# Designing an antibody Fv against a Bacillales HTH-type transcriptional activator

Target sequence: MESSCQVDTALEILVGKWKHKILFQLINHDVMRFNELKRSIPGITQKMLTSQLRELEQNDIIQRQVYPQIPPKVEYSMTPYGESLKPLLDAMHSWGSNHIKHLDQLFPQTNEQ

Starting Fv, numbered sequentially along each chain: VH: EVKLLESGPGLVAPSESLSITCTISGFDLSLKRMSWIRQPPGKGLEWLGVILSDGDTDFNSLFKSRLSITRDNSKSQVFLEMDSLQTDDTAMYYCAKVKHPRGMDYWGQGTSVTVSS VL: EIVMTQSPKFMSTSIGDRVNITCKATQNIKKYLTWYQQKPGQSPQALIFLASHRFTGVPARFTGSGSGTDFTLTINNVKSEDLADYFCLQTYSTDQTFGSGTKLEIK

None of these binders has been made or tested, and all structures and binding effects are computed predictions.

## 1. VL Tyr92Val

The binder bearing VL Tyr92Val is predicted to stick to the target less well than the working design, at this point the starting Fv. This CDR-L3 position hydrogen bonds to target Gln65 through its backbone, and valine keeps that bond, so the contacts leave the drop unexplained.

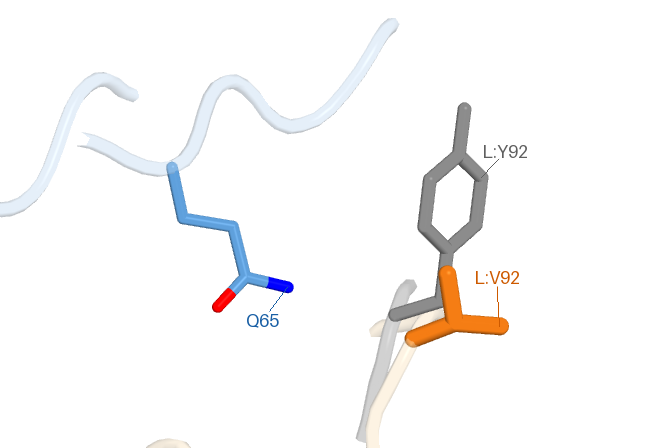
VL Tyr92Val beside target Gln65, with the old side chain in gray, the new one in orange and target residues in blue. In every panel, a dashed line is a polar contact in that particular model; the description keeps to bonds found in a majority of the models.

## 2. VL Tyr92Lys

Predicted affinity for the VL Tyr92Lys variant goes down. A flexible, charged chain replaces the ring in CDR-L3. The model cannot place this binder reliably, so the fate of the backbone bond to target Gln65 is unknown.

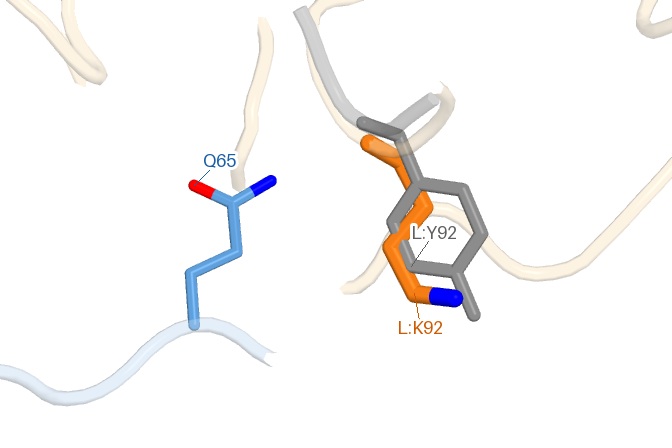
VL Tyr92Lys with target Gln65.

## 3. VL Tyr32Ser

With VL Tyr32Ser, the binder is expected to bind more weakly than the working design. The CDR-L1 tyrosine rests against target Gln65, on a strand. Serine may be too short to do the same, though the variant gives no trustworthy structure to confirm this.

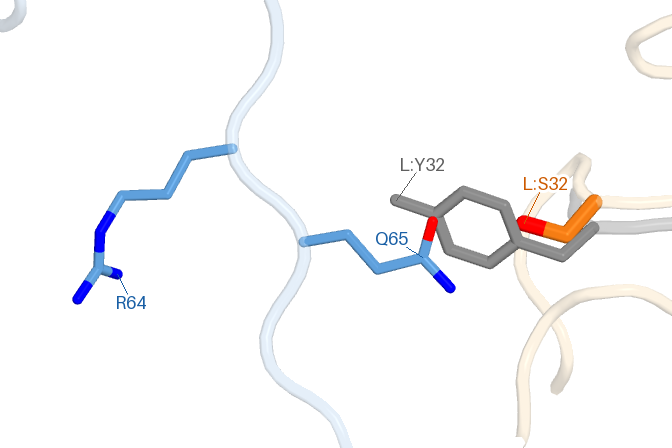
VL Tyr32Ser with target Arg64 and Gln65.

## 4. VL Tyr92Asn

Once VL Tyr92Asn is in the sequence, predicted affinity is about unchanged. Asparagine only grazes target Gln65 and Tyr67, without the backbone bond. VH Lys99 also stops packing on target Asp30, and VH Arg102 loses its bond to the target Met78 backbone. Why these losses cost so little is unclear, and Tyr92 stays.

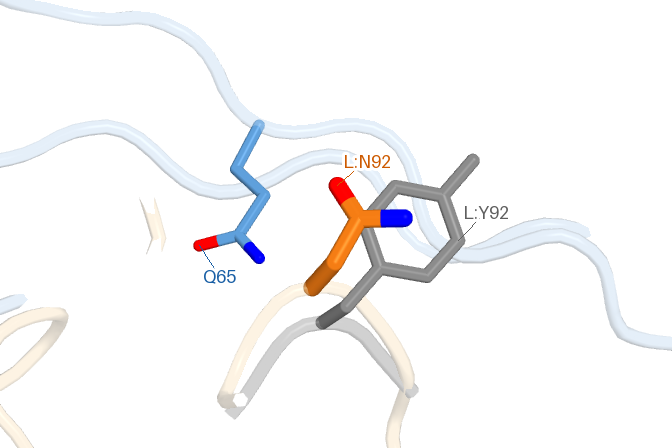
VL Tyr92Asn with target Gln65.

## 5. VL Ser93Ala

The binder bearing VL Ser93Ala is predicted to hold the target better than the working design, and the change is carried forward. The CDR-L3 serine brushes target Gln65 and Tyr67, whereas alanine brushes Tyr67 and Pro68. VH His100 loses its hydrogen bond to target Gln65, while VL Tyr92 now packs on target Pro68. A methyl group may suit these rings better than a hydroxyl, but the contacts are faint evidence.

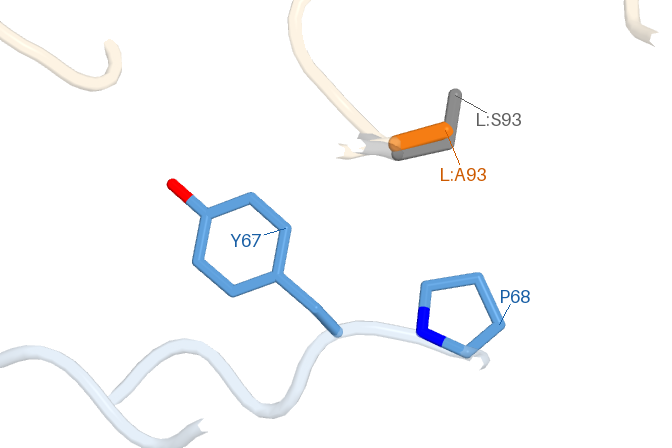
VL Ser93Ala with target Tyr67 and Pro68.

## 6. VH Leu31Lys and Pro101Val

Predicted affinity for the variant with VH Leu31Lys and Pro101Val falls. In CDR-H1, lysine lies against target Asn28 and His29 as leucine does. In CDR-H3, valine packs on target Gln65 where proline meets Gln63.

VH His100 gains hydrogen bonds to target Glu75 and Ser77, but salt bridges break between VH Arg33 and target Glu36, VH Asp54 and target Arg39, and VH Asp58 and target Arg33. Those losses may outweigh the gains, though this step cannot assign them to either change.

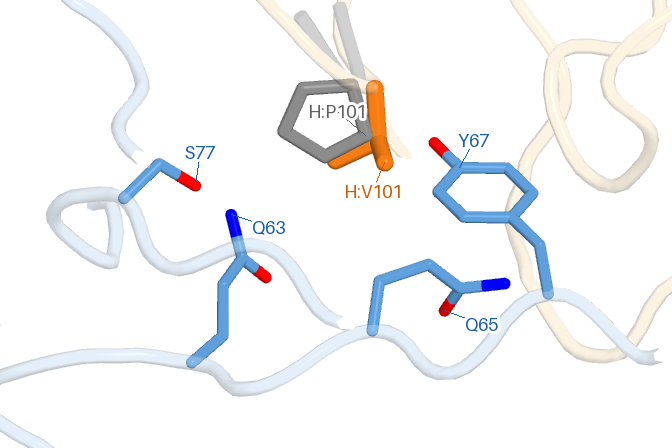
VH Pro101Val with target Gln63, Gln65, Tyr67 and Ser77.

## 7. VL Tyr92Asn

VL Tyr92Asn, now evaluated alongside VL Ala93, gives weaker predicted binding than the working design. The backbone bond to target Gln65 survives, and VH His100 regains its bond to that residue, but the packing on target Pro68 disappears. Tyrosine lacks that contact in step 4, which may explain why the same change costs more here.

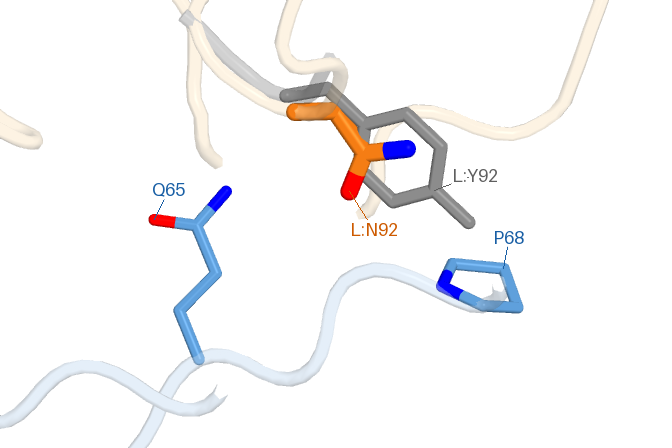
VL Tyr92Asn with target Gln65 and Pro68.

## 8. VH Leu31Phe and Arg33Leu

Once VH Leu31Phe and Arg33Leu are in CDR-H1, expected affinity is far lower. No dependable complex emerges. Leucine cannot reproduce the arginine's salt bridges to target Glu36 and Glu75, and phenylalanine adds bulk near target Asn28 and His29. Either could be responsible.

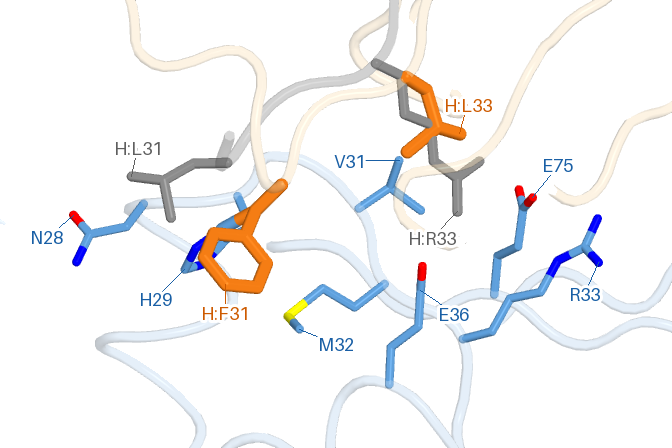
VH Arg33Leu and Leu31Phe with target Asn28, His29, Val31, Arg33, Glu36 and Glu75.

## 9. VL Tyr32Phe

The binder bearing VL Tyr32Phe is modelled as sticking less well than the working design. The ring still packs on target Gln65, and VH His100 gains a hydrogen bond there. Only the hydroxyl is removed, so it appears to matter, although the contacts do not show how.

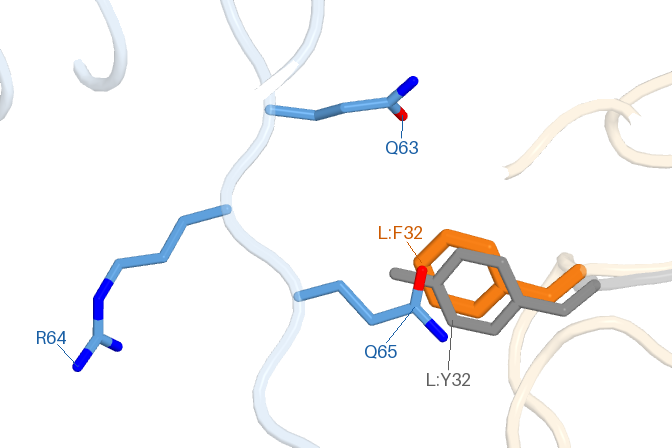
VL Tyr32Phe with target Gln63, Arg64 and Gln65.

## 10. VL Thr94Trp

Predicted affinity for the VL Thr94Trp variant goes up, and it becomes the working design. The CDR-L3 threonine hydrogen bonds to target Gln69 and Lys73. Tryptophan instead packs against both, and against target Tyr67 and Glu75. Its broad ring plausibly covers enough of this strand and loop surface to offset the lost hydrogen bonds and a broken salt bridge between VH Asp58 and target Arg33.

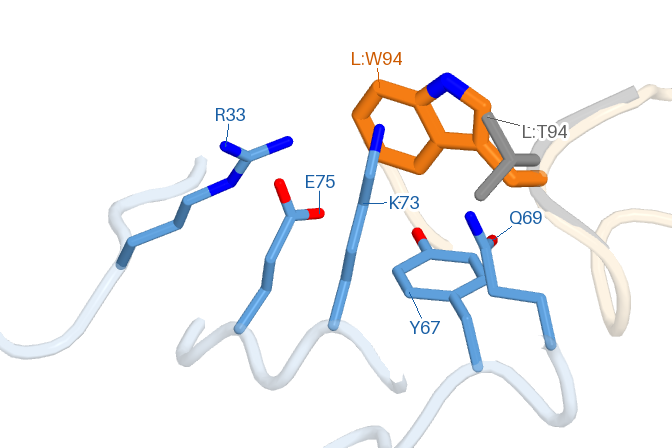
VL Thr94Trp with target Tyr67, Gln69, Lys73 and Glu75.

## 11. VL Trp94Pro

With VL Trp94Pro, the binder is predicted to bind much more weakly than the working design. Of the tryptophan's packing partners, proline reaches only target Tyr67, to which VH His100 also gains a hydrogen bond. Besides being smaller, proline restricts the backbone and has no amide hydrogen, which may distort CDR-L3.

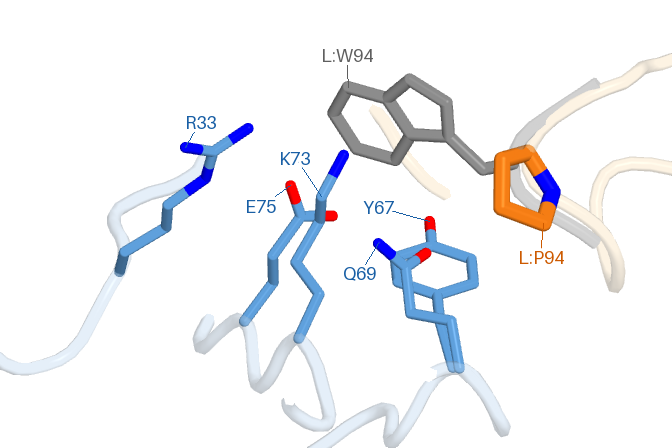
VL Trp94Pro with target Tyr67, Gln69, Lys73 and Glu75.

## 12. VH Arg33Tyr and Leu52Glu

Once VH Arg33Tyr and Leu52Glu are in the sequence, computed affinity is higher, and both are carried forward. VH Arg33 forms salt bridges with target Glu36 and Glu75, but sits near the like charge of target Arg33. Tyrosine removes that repulsion, keeps the packing on target Val31 and hydrogen bonds to Glu75. In CDR-H2, leucine hardly reaches target Arg33, whereas glutamate forms salt bridges with it and target Lys73.

Elsewhere, VH His100 gains packing and a hydrogen bond with target Glu75, and VH Asp54 is no longer close to target Glu36. VL Tyr32 gains a bond to target Gln65 as VL Thr91 loses one. Better charge matching is a likely cause of the gain, but neither change is tested alone.

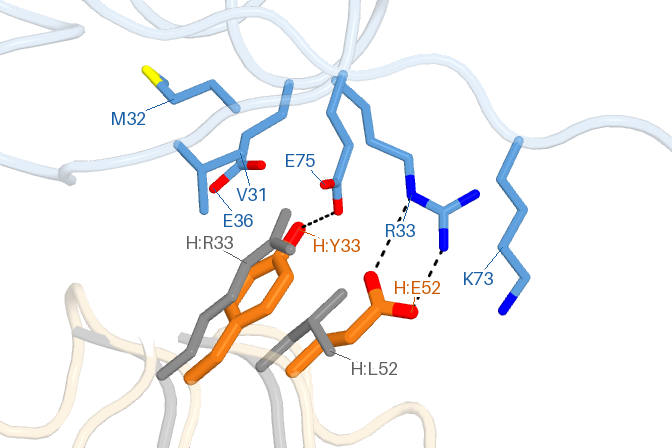
VH Arg33Tyr and Leu52Glu with target Val31, Arg33, Glu36, Lys73 and Glu75.

## 13. VH Pro101Val

The binder bearing VH Pro101Val is predicted to stick far less well than the working design. Valine packs on target Gln63 and Gln65 just as proline does, but the surroundings shift. VH Tyr33 switches from target Glu75 to Glu36, and the acidic VH Glu52 and Asp54 approach Glu36 too. VH Lys32 and His100 stop packing on target Asp30 and Val31, respectively. Proline's rigidity probably holds CDR-H3 in shape, which would also fit step 6.

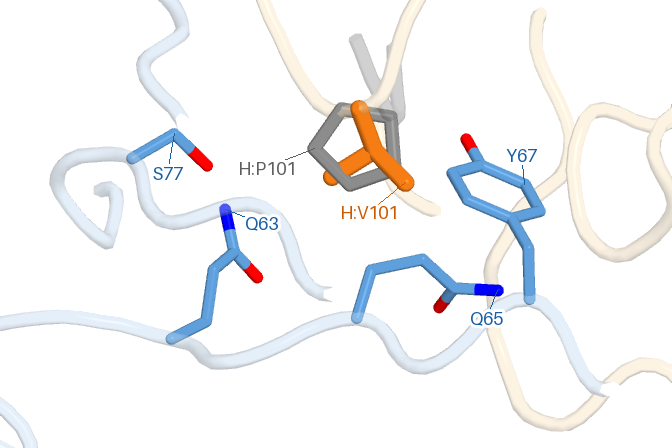
VH Pro101Val with target Gln63, Gln65, Tyr67 and Ser77.

## 14. VH Lys32Tyr and VL Tyr92Phe

Predicted affinity for the variant with VH Lys32Tyr and VL Tyr92Phe drops sharply, and its binding mode is uncertain. The CDR-H1 lysine bonds to the target Asn28 backbone and forms a salt bridge with target Asp30, which neutral tyrosine cannot do. That looks more disruptive than removing the hydroxyl from VL Tyr92, but the effects are not separated.

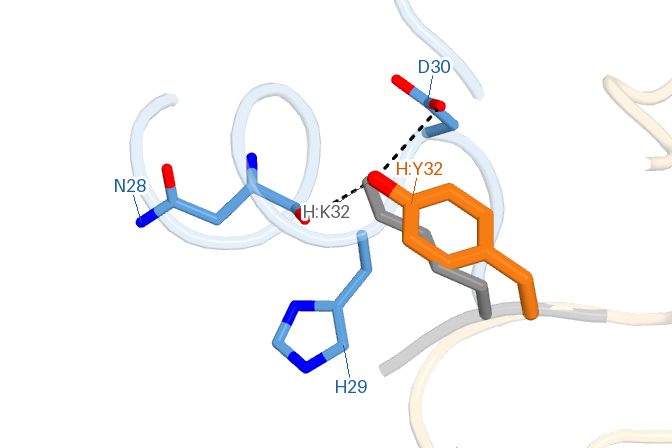
VH Lys32Tyr with target Asn28, His29 and Asp30.

## 15. VL Tyr32Phe and Leu50Lys

Evaluated together, VL Tyr32Phe and Leu50Lys give much weaker predicted binding than the working design. Phenylalanine packs on target Gln65 but cannot hydrogen bond to it. In CDR-L2, lysine gives up leucine's nonpolar contact with target Pro80 and bonds to target Gln63. VH Tyr33 and His100 lose their bonds to target Glu75, while VH Glu52 and Asp54 approach target Glu36. Tyr32Phe is unfavorable alone in step 9, so lysine's share is uncertain.

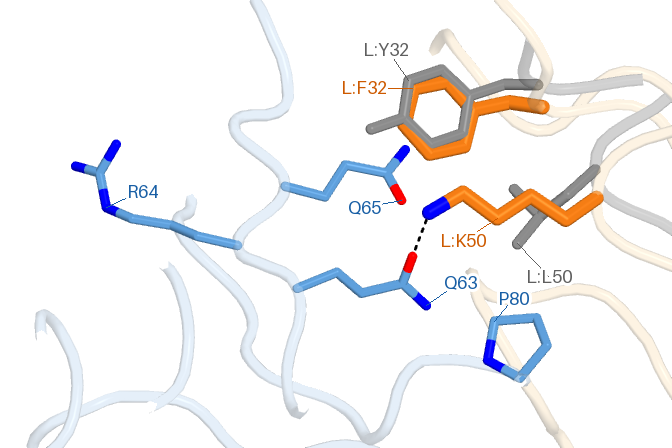
VL Tyr32Phe and Leu50Lys with target Gln63, Gln65 and Pro80.

## 16. VH Leu31Ala and VL Leu50Trp

Once VH Leu31Ala and VL Leu50Trp are in place, expected affinity is much lower. Alanine keeps target His29 but loses Asn28. Tryptophan keeps target Pro80 and adds Gln63, to which VL Lys31 also bonds. Again the VH bonds to target Glu75 break, and VH Asp54 nears target Glu36. The larger ring may displace the Fv, though alanine could contribute.

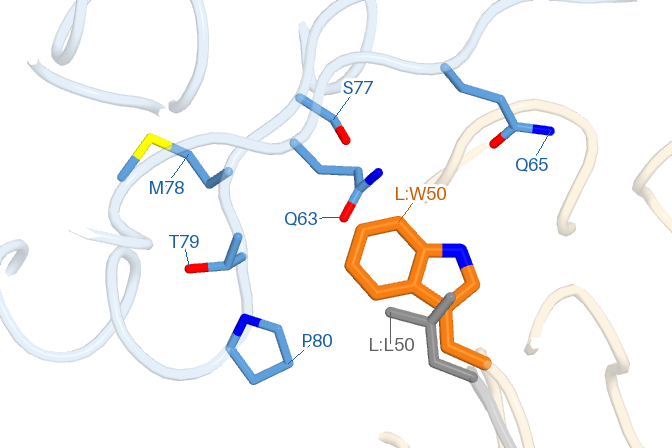
VL Leu50Trp with target Gln63, Gln65 and Pro80.

## 17. VH Leu31Lys

The binder bearing VH Leu31Lys is predicted to stick about as well as the working design, which keeps leucine. Lysine preserves the packing on target Asn28 and His29, presumably through its hydrocarbon stem. VH Asp105 comes near the like-charged target Asp30 at no evident cost. This tolerance points to Pro101Val as the likelier problem in step 6.

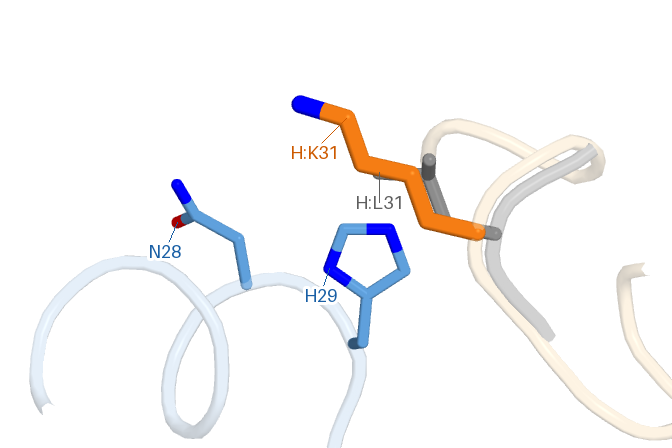
VH Leu31Lys with target Asn28 and His29.

## 18. VH Leu31Lys and VL Trp94Ala

Predicted affinity for the variant with VH Leu31Lys and VL Trp94Ala stays about the same, and neither change is kept. Lysine packs only on target His29. Alanine retains target Tyr67 but loses Lys73 and Glu75. VH Tyr33 loses its bond to Glu75, and the VL Thr91 backbone replaces VL Tyr32 in bonding to target Gln65.

The contacts do not explain this tolerance. It suggests that tryptophan is dispensable in this background, and that the drop in step 11 owes more to proline's backbone than to its size.

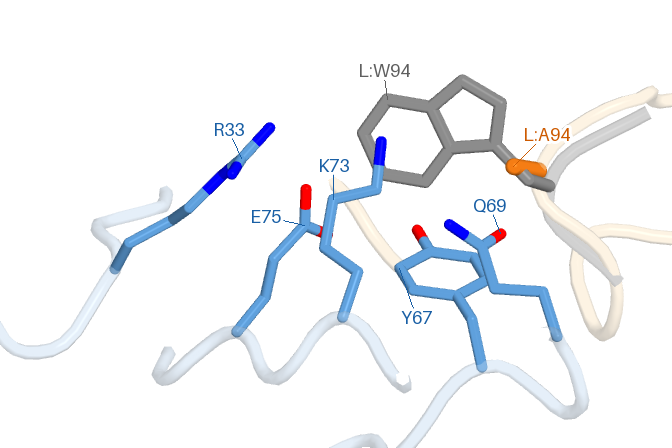
VL Trp94Ala with target Tyr67, Lys73 and Glu75.

## Final design

The best design comes from step 12 and carries VH Arg33Tyr, VH Leu52Glu, VL Ser93Ala and VL Thr94Trp. It is predicted to bind far better than the starting Fv, with a confidently modelled interface.

Final sequence: VH: EVKLLESGPGLVAPSESLSITCTISGFDLSLKYMSWIRQPPGKGLEWLGVIESDGDTDFNSLFKSRLSITRDNSKSQVFLEMDSLQTDDTAMYYCAKVKHPRGMDYWGQGTSVTVSS VL: EIVMTQSPKFMSTSIGDRVNITCKATQNIKKYLTWYQQKPGQSPQALIFLASHRFTGVPARFTGSGSGTDFTLTINNVKSEDLADYFCLQTYAWDQTFGSGTKLEIK

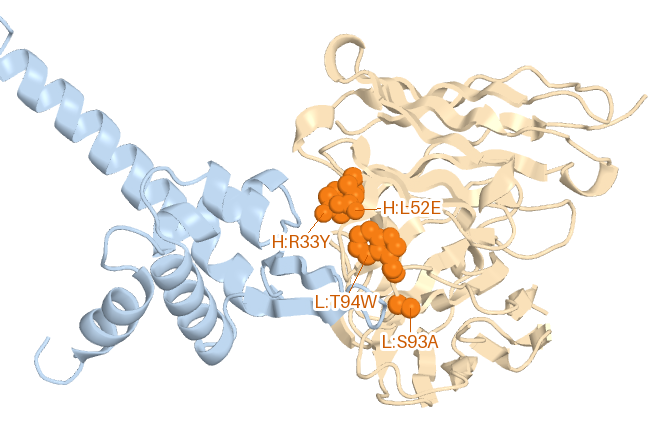
The final complex, with the target in pale blue, the binder in pale orange and side chains that differ from the start as orange spheres.

## What the predictions favor

The predictions favor matching charge patch by patch. Target Asp30 pairs with VH Lys32, Lys97 and Lys99, and target Glu83 with VH Lys99 and Arg102, although none of these is changed alone. Target Arg33 and Lys73 suit an acid at VH 52, combined with a neutral tyrosine at VH 33 that joins VH His100 in bonding to target Glu75.

Target Gln65 favors tyrosine at VL 32, and target Pro68 suits tyrosine at VL 92 beside alanine at VL 93. At VL 94, tryptophan improves on threonine, though alanine is tolerated in the final background with VH Lys31. Target Pro80 is covered by VL Phe49, Leu50 and His53, while target Asn28 and His29 accept leucine or lysine at VH 31.

The models argue against replacing VH Pro101 with valine, putting proline at VL 94 or removing the VL Tyr32 hydroxyl. More tentatively, they disfavor losing the charge at VH 32, placing lysine or tryptophan at VL 50, and shifts that bring CDR-H2 acids close to target Glu36.